# Mutations at the interface of a minibinder and an Enterococcus DUF2922 protein

The binder covers a surface where a helix, several strands and their adjoining loops meet on a DUF2922 family protein from Enterococcus. Aliphatic and aromatic side chains make up much of this surface, with polar and charged residues alongside. The binder is a helical miniprotein of 75 residues. All structures and binding effects described here are computed, and none has been measured.

Target sequence: MNRVVKLVSIFRNGMGKNQTWSLSNPDTTKTPSQIKGLLEEMTKLNLFQKDGIRQYESVVSAKYVETIETPIFEEVPVTR

Starting binder sequence: SFSERVLQMLRIISSLLSGISSRVIDRVVRTIRENGMERKVNRKLNEFFEDGKPEMDLKPFLRDVLPGKGVDLDQ

In silico complex, binder last:
Amino acid sequence: MNRVVKLVSIFRNGMGKNQTWSLSNPDTTKTPSQIKGLLEEMTKLNLFQKDGIRQYESVVSAKYVETIETPIFEEVPVTR
Amino acid sequence: SFSERVLQMLRIISSLLSGISSRVIDRVVRTIRENGMERKVNRKLNEFFEDGKPEMDLKPFLRDVLPGKGVDLDQ
């Protein structure tokens, strides 16, 4: 069973539209307050603009998304 | 300053991750500063923050930015 977790964050840009940002291998031991604080720090740095519009102006939400893949079968290599 | 903001962004991202120690990110930040790579790093980060980009994985990202700089990301 393969289990992959990512942190999916939604930000609002300077035009009021939502932007999605995903991060692999998140530290799932952080509290909701720690995660929110770090994402808010990210917006304060104001490093990402497109055509003069801040791309990550405020934090809307964050969640973990888990994907589970359970193999059913797989072709076995056969030497001829 | 721009330099410090880029470096702080990397620290924030690494803090959200598992598997990258503070010792490793300190070495990465120092290497970037010493080689004047802040613009390159920010340009590459912007590529991941554009709408429709796949999820960010910091270790491959750093390997792409720092080829041949002798930084061990697994320690």
């Amino acid at each position: 069973m393969n289990r992959v977790v990512k942190l999916v964050s939604i930000f609002r840009n300077g035009m009021g539209k939502n932007q999605t940002w995903s991060l692999s291998n998140p530290d799932t031991t952080k509290t909701p307050s720690q995660i929110k604080g770090l994402l808010e720090e990210m917006t304060k740095l104001n490093l990402f603009q497109k055509d003069g519009i801040r791309q990550y102006e405020s934090v809307v939400s964050a969640k973990y998304v888990e994907t589970i893949e359970t193999p059913i079968f797989e072709e076995v290599p056969v030497t001829r | 300053s721009f330099s410090e903001r880029v470096l702080q962004m990397l620290r924030i991202i690494s803090s959200l991750l598992s598997g990258i120690s503070s010792r490793v990110i300190d070495r990465v930040v120092r290497t970037i500063r010493e080689n004047g790579m802040e613009r390159k790093v920010n340009r590459k980060l912007n590529e991941f923050f554009e709408d429709g980009k796949p999820e960010m994985d910091l270790k491959p990202f750093l390997r792409d930015v720092l080829p041949g700089k002798g930084v061990d990301l697994d320690q």

Each design is made from, and compared with, the working design, meaning the best one so far.

## 1. E55K

E55K leaves predicted affinity essentially unchanged. In a binder loop, E55 forms a salt bridge with target K6, rests against target S22 and hydrogen bonds to target S24. Lysine gives up these contacts and puts a positive charge near that of K6. Tolerance of this reversal suggests that the salt bridge contributes little. The starting sequence remains the working design.

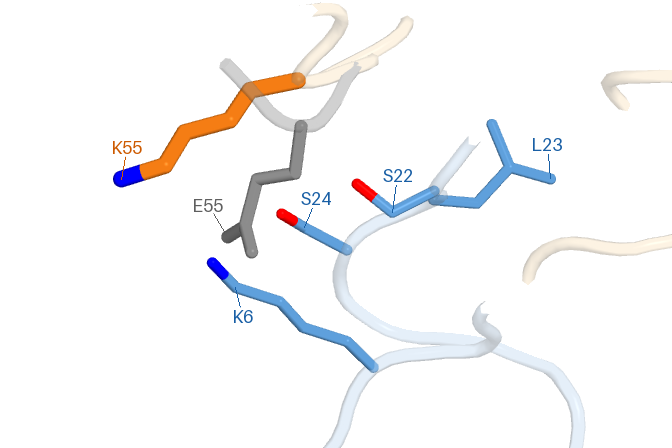
E55K near target K6, S22, L23 and S24, with the old side chain in gray, the new one in orange and target residues in blue. These views use one predicted model apiece and draw its polar contacts as dashes; the text goes by what most predictions agree on, which may be fewer bonds.

## 2. E50V

The predicted effect of E50V is positive. The glutamate, on binder helix 3, only grazes target Y56, whereas valine packs against target F48 and K50. A compact nonpolar side chain probably suits the aromatic ring and the hydrocarbon part of the lysine, extending the hydrophobic interface. E50V enters the working design.

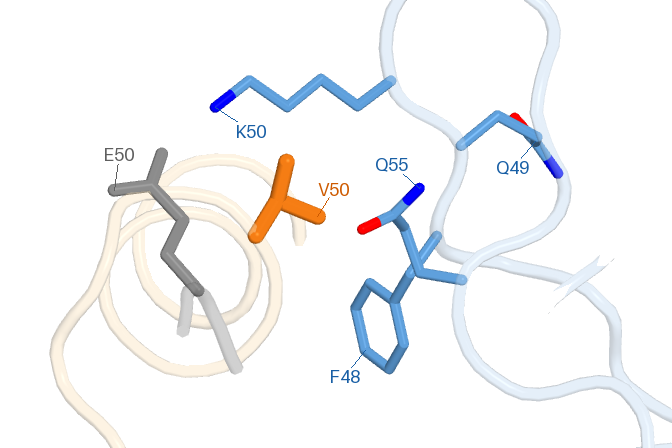
E50V beside target F48, Q49, K50 and Q55.

## 3. M56R

With M56R, predicted affinity is lower. Binder M56 lies along a target strand, pairing its backbone with S22 and S24 while its side chain touches L23. Arginine retains the S24 pairing but loses the other two contacts. Binder L58 now reaches target L23, but binder I12 and I13 lose some packing. A long, charged side chain may disturb how this loop sits on the strand, and the mutation is dropped.

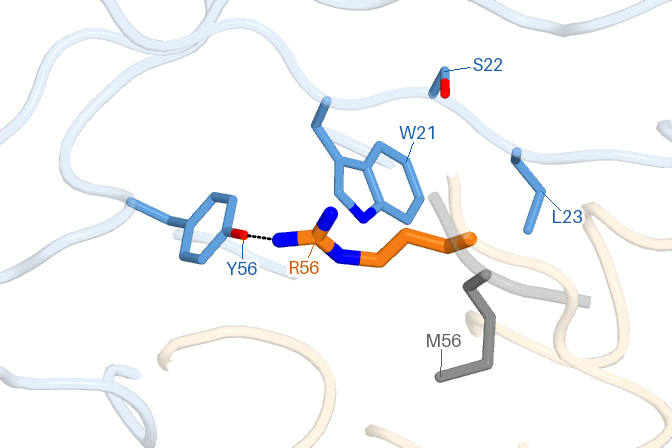
M56R with target W21, S22, L23 and Y56.

## 4. S18H

S18H has a neutral predicted effect. Binder S18, in the loop after helix 1, pairs its backbone with target N25. Histidine preserves that pairing, while its packing moves from target D27 to N25. A contact made through the main chain plausibly explains why either side chain serves. The working design keeps serine.

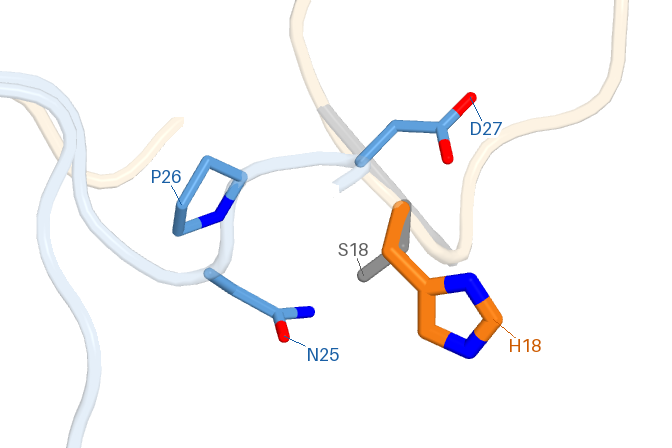
S18H next to target N25, P26 and D27.

## 5. M9L

Predicted affinity holds steady with M9L. On binder helix 1, methionine and leucine both contact target M42, L45, L47 and F48. The branched side chain appears to be an adequate substitute on this hydrophobic patch, despite a few contact changes elsewhere. It offers no advantage and is not retained.

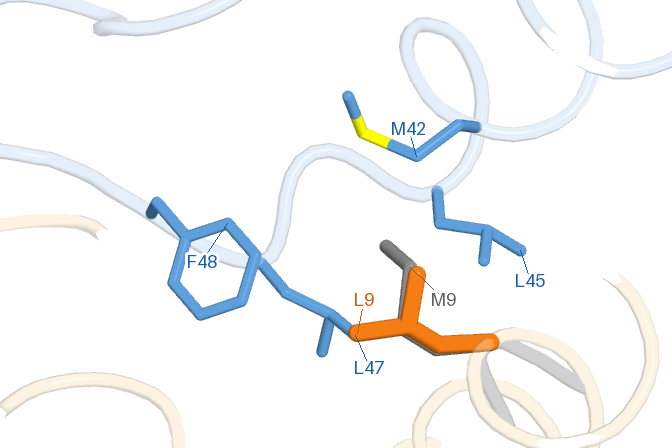
M9L among target M42, L45, L47 and F48.

## 6. I12W, S15M and E55L

Together, I12W, S15M and E55L have a negative predicted effect. Binder I12 lies against L38, E41, M42 and L45 of the target helix. Tryptophan exchanges E41 and L45 for target W21 and L39 and hydrogen bonds to the L38 backbone, while binder I13 and L16 lose packing. Binder M15 reproduces the contacts of serine, and binder L55 trades those of glutamate for packing on target L23 and a backbone bond to target S24.

The bulky indole may shift helix 1, although this design cannot separate the three mutations. None is kept.

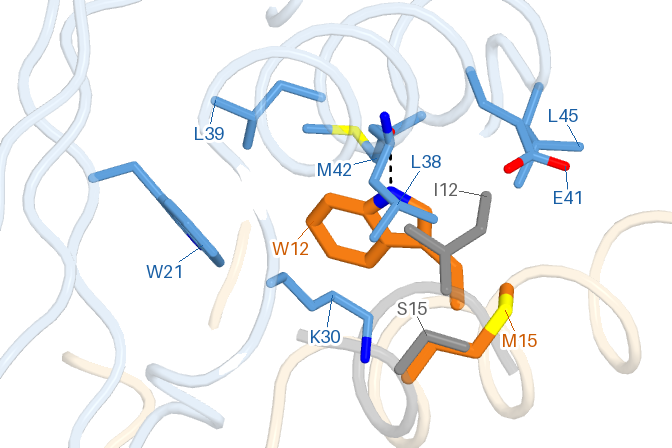
I12W and S15M with target W21, K30, L38, L39, E41, M42 and L45.

## 7. R5G

R5G makes little difference to predicted affinity. Near the start of binder helix 1, arginine hydrogen bonds to the backbone of target L45 and N46 and lies across target L45 and L47. Glycine scarcely reaches them, and binder F2, V6 and I12 also lose contacts. The contacts do not explain why so much loss is tolerated. R5 stays in the working design.

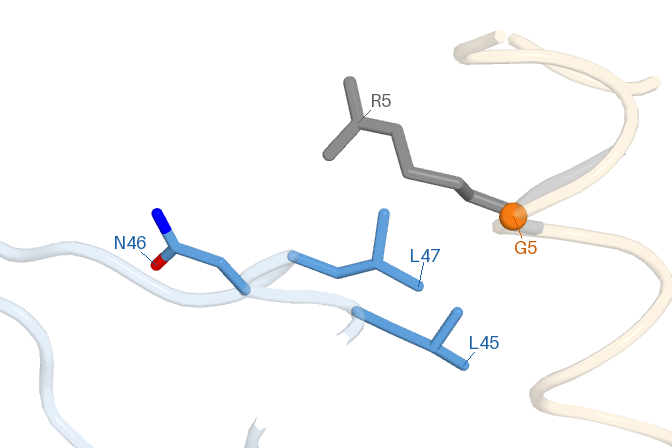
R5G beside target L45, N46 and L47.

## 8. Q8R

For Q8R, the predicted effect is neutral. On binder helix 1, glutamine hydrogen bonds to target E41 and touches target L45. Arginine keeps the L45 contact and forms a salt bridge with E41. The cost of taking water away from the charged groups may offset their attraction, and the mutation is not adopted.

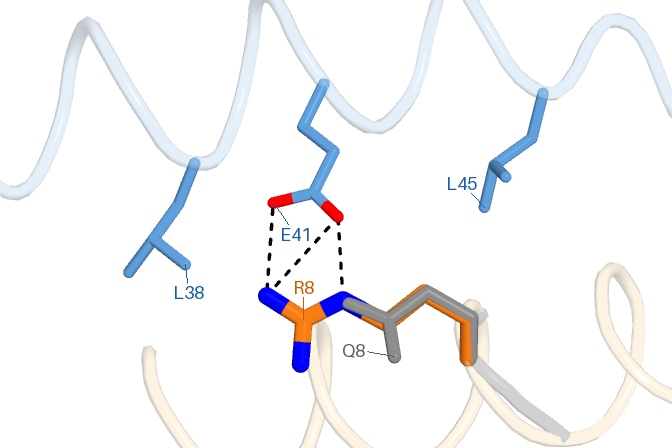
Q8R near target L38, E41 and L45.

## 9. F49V

Predicted affinity is much lower with F49V. From binder helix 3, F49 packs among target W21, M42, F48 and Y56, and its backbone hydrogen bonds to Y56. Valine touches target F48, Q55 and Y56 but loses W21, M42 and the hydrogen bond. Binder V50 also loses its contact with target F48. The phenyl ring probably fills a hydrophobic space that valine is too short to span, and F49 is retained.

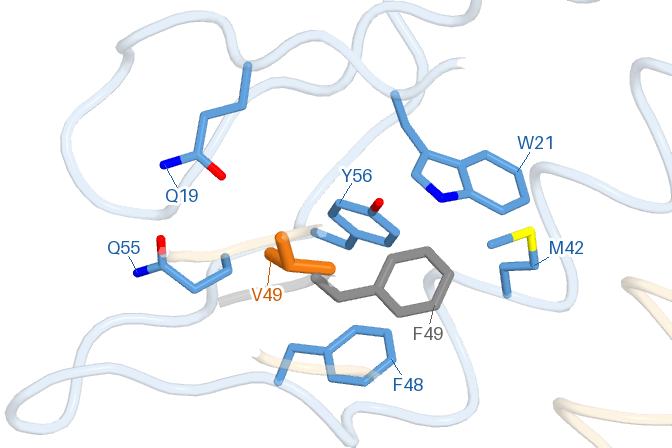
F49V among target Q19, W21, M42, F48, Q55 and Y56.

## 10. F2I, N42M and L45F

Combining F2I, N42M and L45F leaves predicted affinity about level. Binder position 2 largely withdraws from target L47, while the new methionine on helix 3 packs against target L47 and F48, which asparagine hardly reaches. Binder position 45 contacts target F48 with either side chain. Gains and losses may cancel, or each may be small. The working design is unchanged.

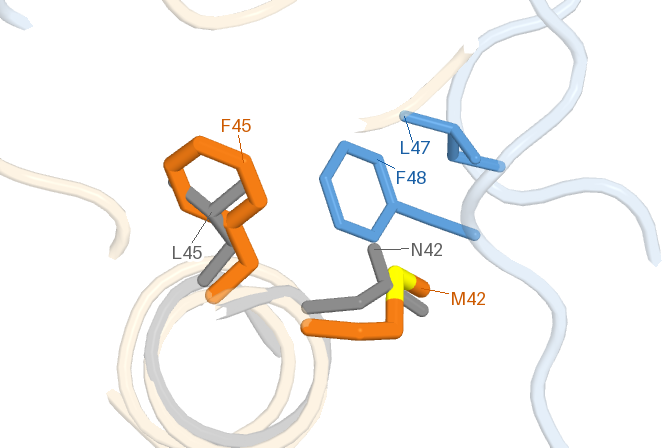
Binder mutations N42M and L45F beside target L47 and F48.

## 11. R5W, M9Y and F49W

The design with R5W, M9Y and F49W has lower predicted affinity. Binder W5 lies over target L45, N46 and L47 without the hydrogen bonds of arginine. Binder Y9 keeps the packing of methionine and adds a hydrogen bond to target W21. Binder W49 retains its aromatic partners but loses target M42. Three larger side chains may crowd this patch, though the loss cannot be assigned to any one of them. All three are discarded.

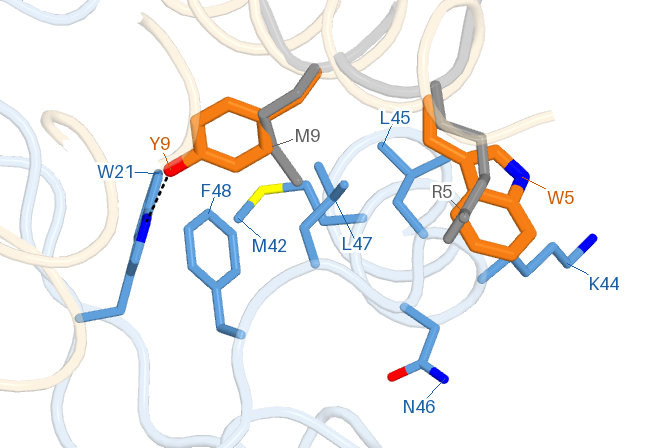
M9Y and R5W with target W21, M42, K44, L45, N46, L47 and F48.

## 12. S15Y

S15Y produces no clear change in predicted affinity. Near the end of binder helix 1, both residues contact target L38 and hydrogen bond through their backbone to target K30. The ring finds no new partner, which probably explains why its extra size brings no benefit. Serine remains.

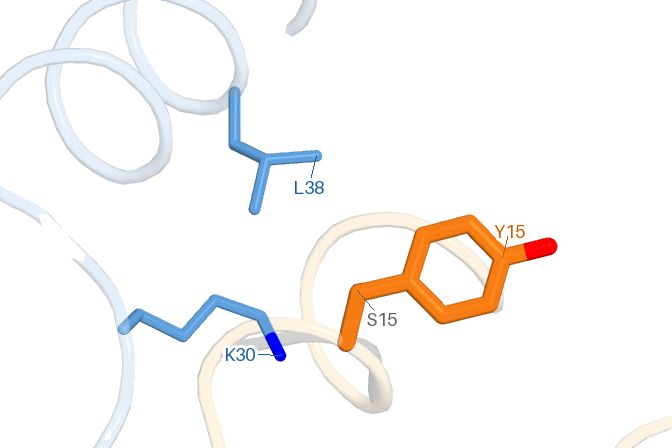
S15Y next to target K30 and L38.

## 13. L45F

On its own, L45F has a neutral predicted effect. Leucine and phenylalanine at this position on binder helix 3 both rest against target F48. An aromatic partner for that ring seems to offer nothing beyond the existing aliphatic one, so the working design keeps leucine.

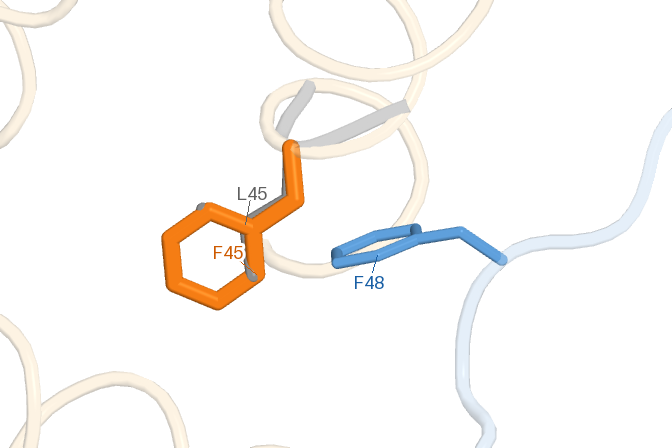
Binder mutation L45F beside target F48.

## 14. Q8G, L16W and E55D

The predicted effect of Q8G, L16W and E55D together is strongly negative. Binder L16 fits between the target's strands and helix, touching L7, L23, I35 and L38. Tryptophan loses L7 and I35 and reaches target W21, L39 and M42, while binder I12, I13 and L17 lose packing. Binder G8 gives up the hydrogen bond to target E41. Binder D55 keeps the salt bridge to target K6 but loses target S22 and S24.

An oversized residue at position 16 may unseat helix 1, and glycine may destabilize that helix, but neither mutation is tested alone. The set is not carried forward.

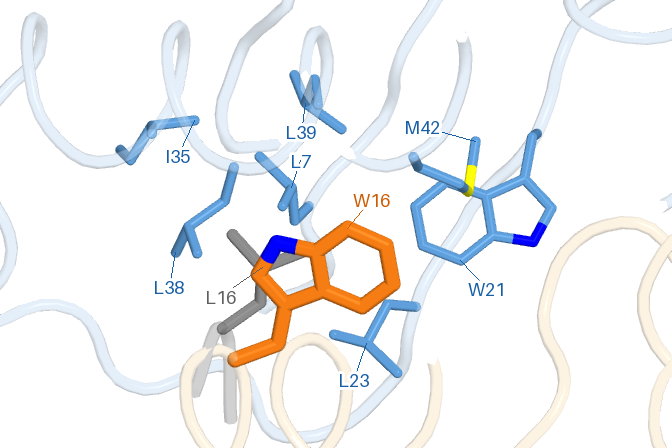
L16W among target L7, W21, L23, I35, L38, L39 and M42.

## 15. F48Y

Predicted affinity is higher with F48Y. The binder's F48, on helix 3, has no consistent contact with the target, and tyrosine only brushes target W21 and Y56. Hydrogen bonds from binder Q8, S18 and P54 are lost, so the contacts do not account for the gain. F48Y joins E50V in the working design.

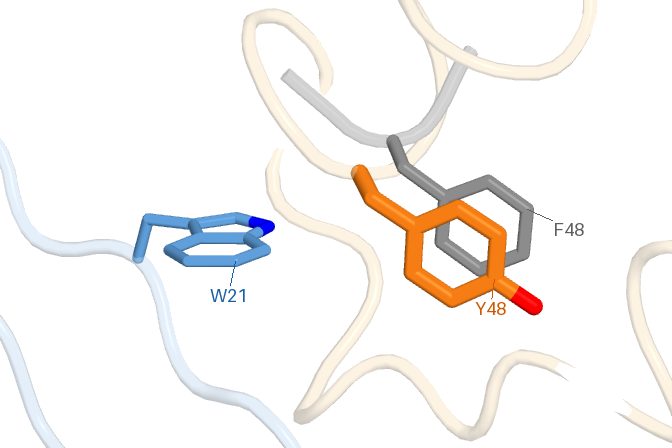
Binder mutation F48Y near target W21.

## 16. M56L

M56L leaves predicted affinity much as it is. Leucine preserves the binder loop's backbone pairing with target S22 and S24 and adds packing against target L23. The contrast with arginine suggests that either nonpolar side chain can support the strand pairing. The working design keeps methionine.

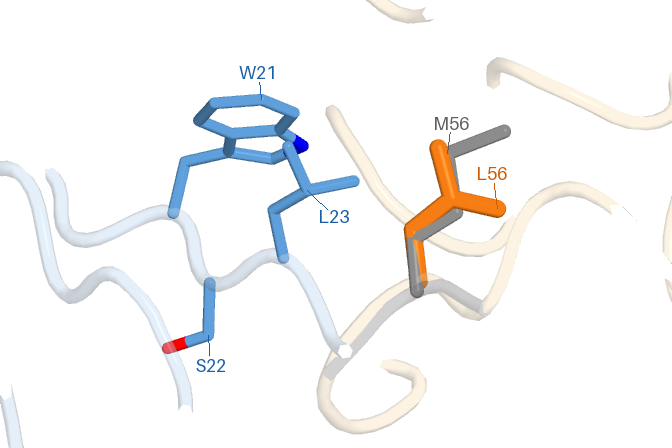
M56L alongside target W21, S22 and L23.

## 17. L17Y, N42F and M56L

In combination, L17Y, N42F and M56L have a positive predicted effect. Just after binder helix 1, L17 touches only target L23, whereas tyrosine extends across target L23, S24 and N25. On helix 3, binder F42 turns a glancing contact with target L47 and F48 into packing, although binder M9 and N46 lose contact with that phenylalanine. Binder L56 again meets target L23.

Because M56L alone is neutral, the gain probably involves the broader coverage from one or both new rings, whose contributions are not separated. All three mutations enter the working design.

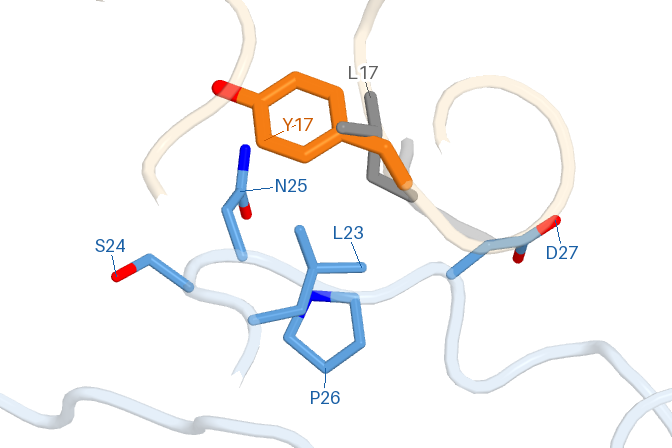
L17Y beside target L23, S24, N25, P26 and D27.

## 18. M9Q

With M9Q, predicted affinity is about the same. Glutamine loses target M42, keeps target L45 and L47, and picks up target F48. Nearby, binder Q8 regains its hydrogen bond to target E41. Taken with M9L, this suggests that position 9 accepts medium-sized side chains of differing polarity. The mutation is not kept.

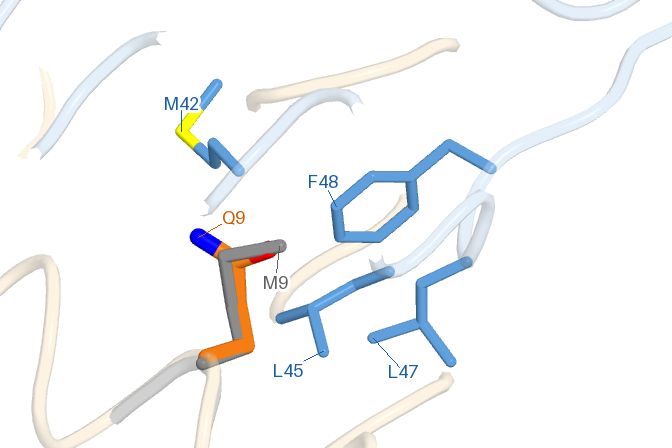
M9Q among target M42, L45, L47 and F48.

## 19. L56M

The reversion L56M has a neutral predicted effect. Methionine contacts target W21 in place of L23, and the backbone pairing with target S22 and S24 persists. This supports the inference that the gain in design 17 comes from binder position 17, position 42 or both. The working design retains leucine.

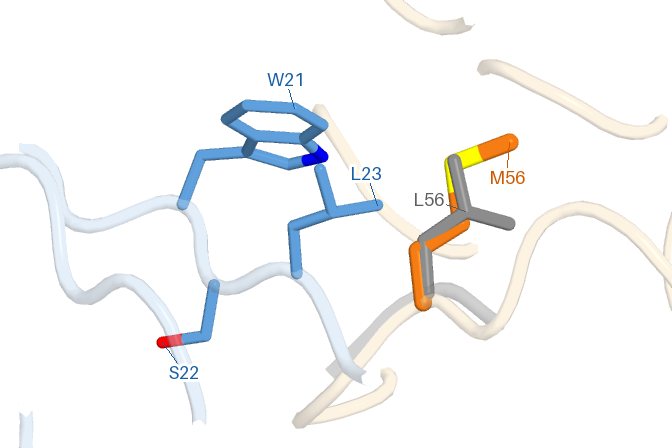
L56M alongside target W21, S22 and L23.

## The final design

Design 17 is the best of the series, carrying L17Y, N42F, F48Y, E50V and M56L. Its predicted affinity is much higher than that of the starting sequence, and its interface is modelled with confidence.

Final binder sequence: SFSERVLQMLRIISSLYSGISSRVIDRVVRTIRENGMERKVFRKLNEYFVDGKPELDLKPFLRDVLPGKGVDLDQ

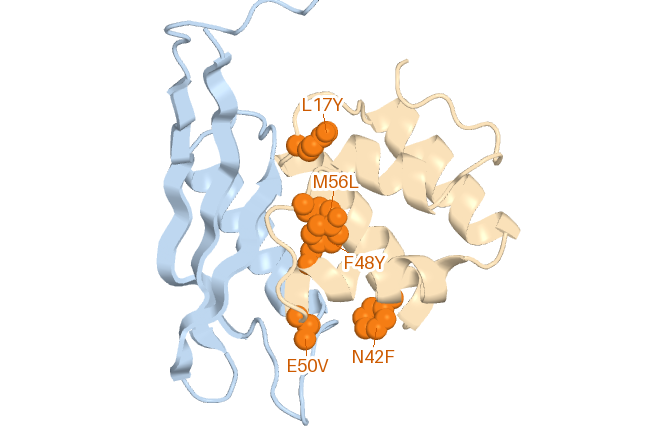
The whole final complex, with the target in pale blue, the binder in pale orange and side chains that differ from the start as orange spheres.

## What the target wants from a binder

The predictions favor a closely fitted hydrophobic core. Phenylalanine at binder position 49 has the clearest support, spanning target W21, M42, F48 and Y56. On binder helix 1, the aliphatic I12, I13 and L16 cover the target helix and W21. Binder loop positions 18 and 56 add backbone pairing with target S22, S24 and N25, and position 56 does equally well with leucine or methionine.

Around this core, the predictions favor valine over glutamate at binder position 50, tyrosine at 48, and the aromatic pair Y17 and F42. Binder positions 5, 8, 9, 15, 18, 45 and 55 tolerate the single mutations tested without benefiting from them, and adding or removing a salt bridge has little predicted effect.

The changes to avoid are shrinking binder F49 to valine and placing arginine at position 56. Tryptophan at binder position 12, 16 or 49 also warrants caution: each appears in a design with lower predicted affinity, though always alongside other mutations.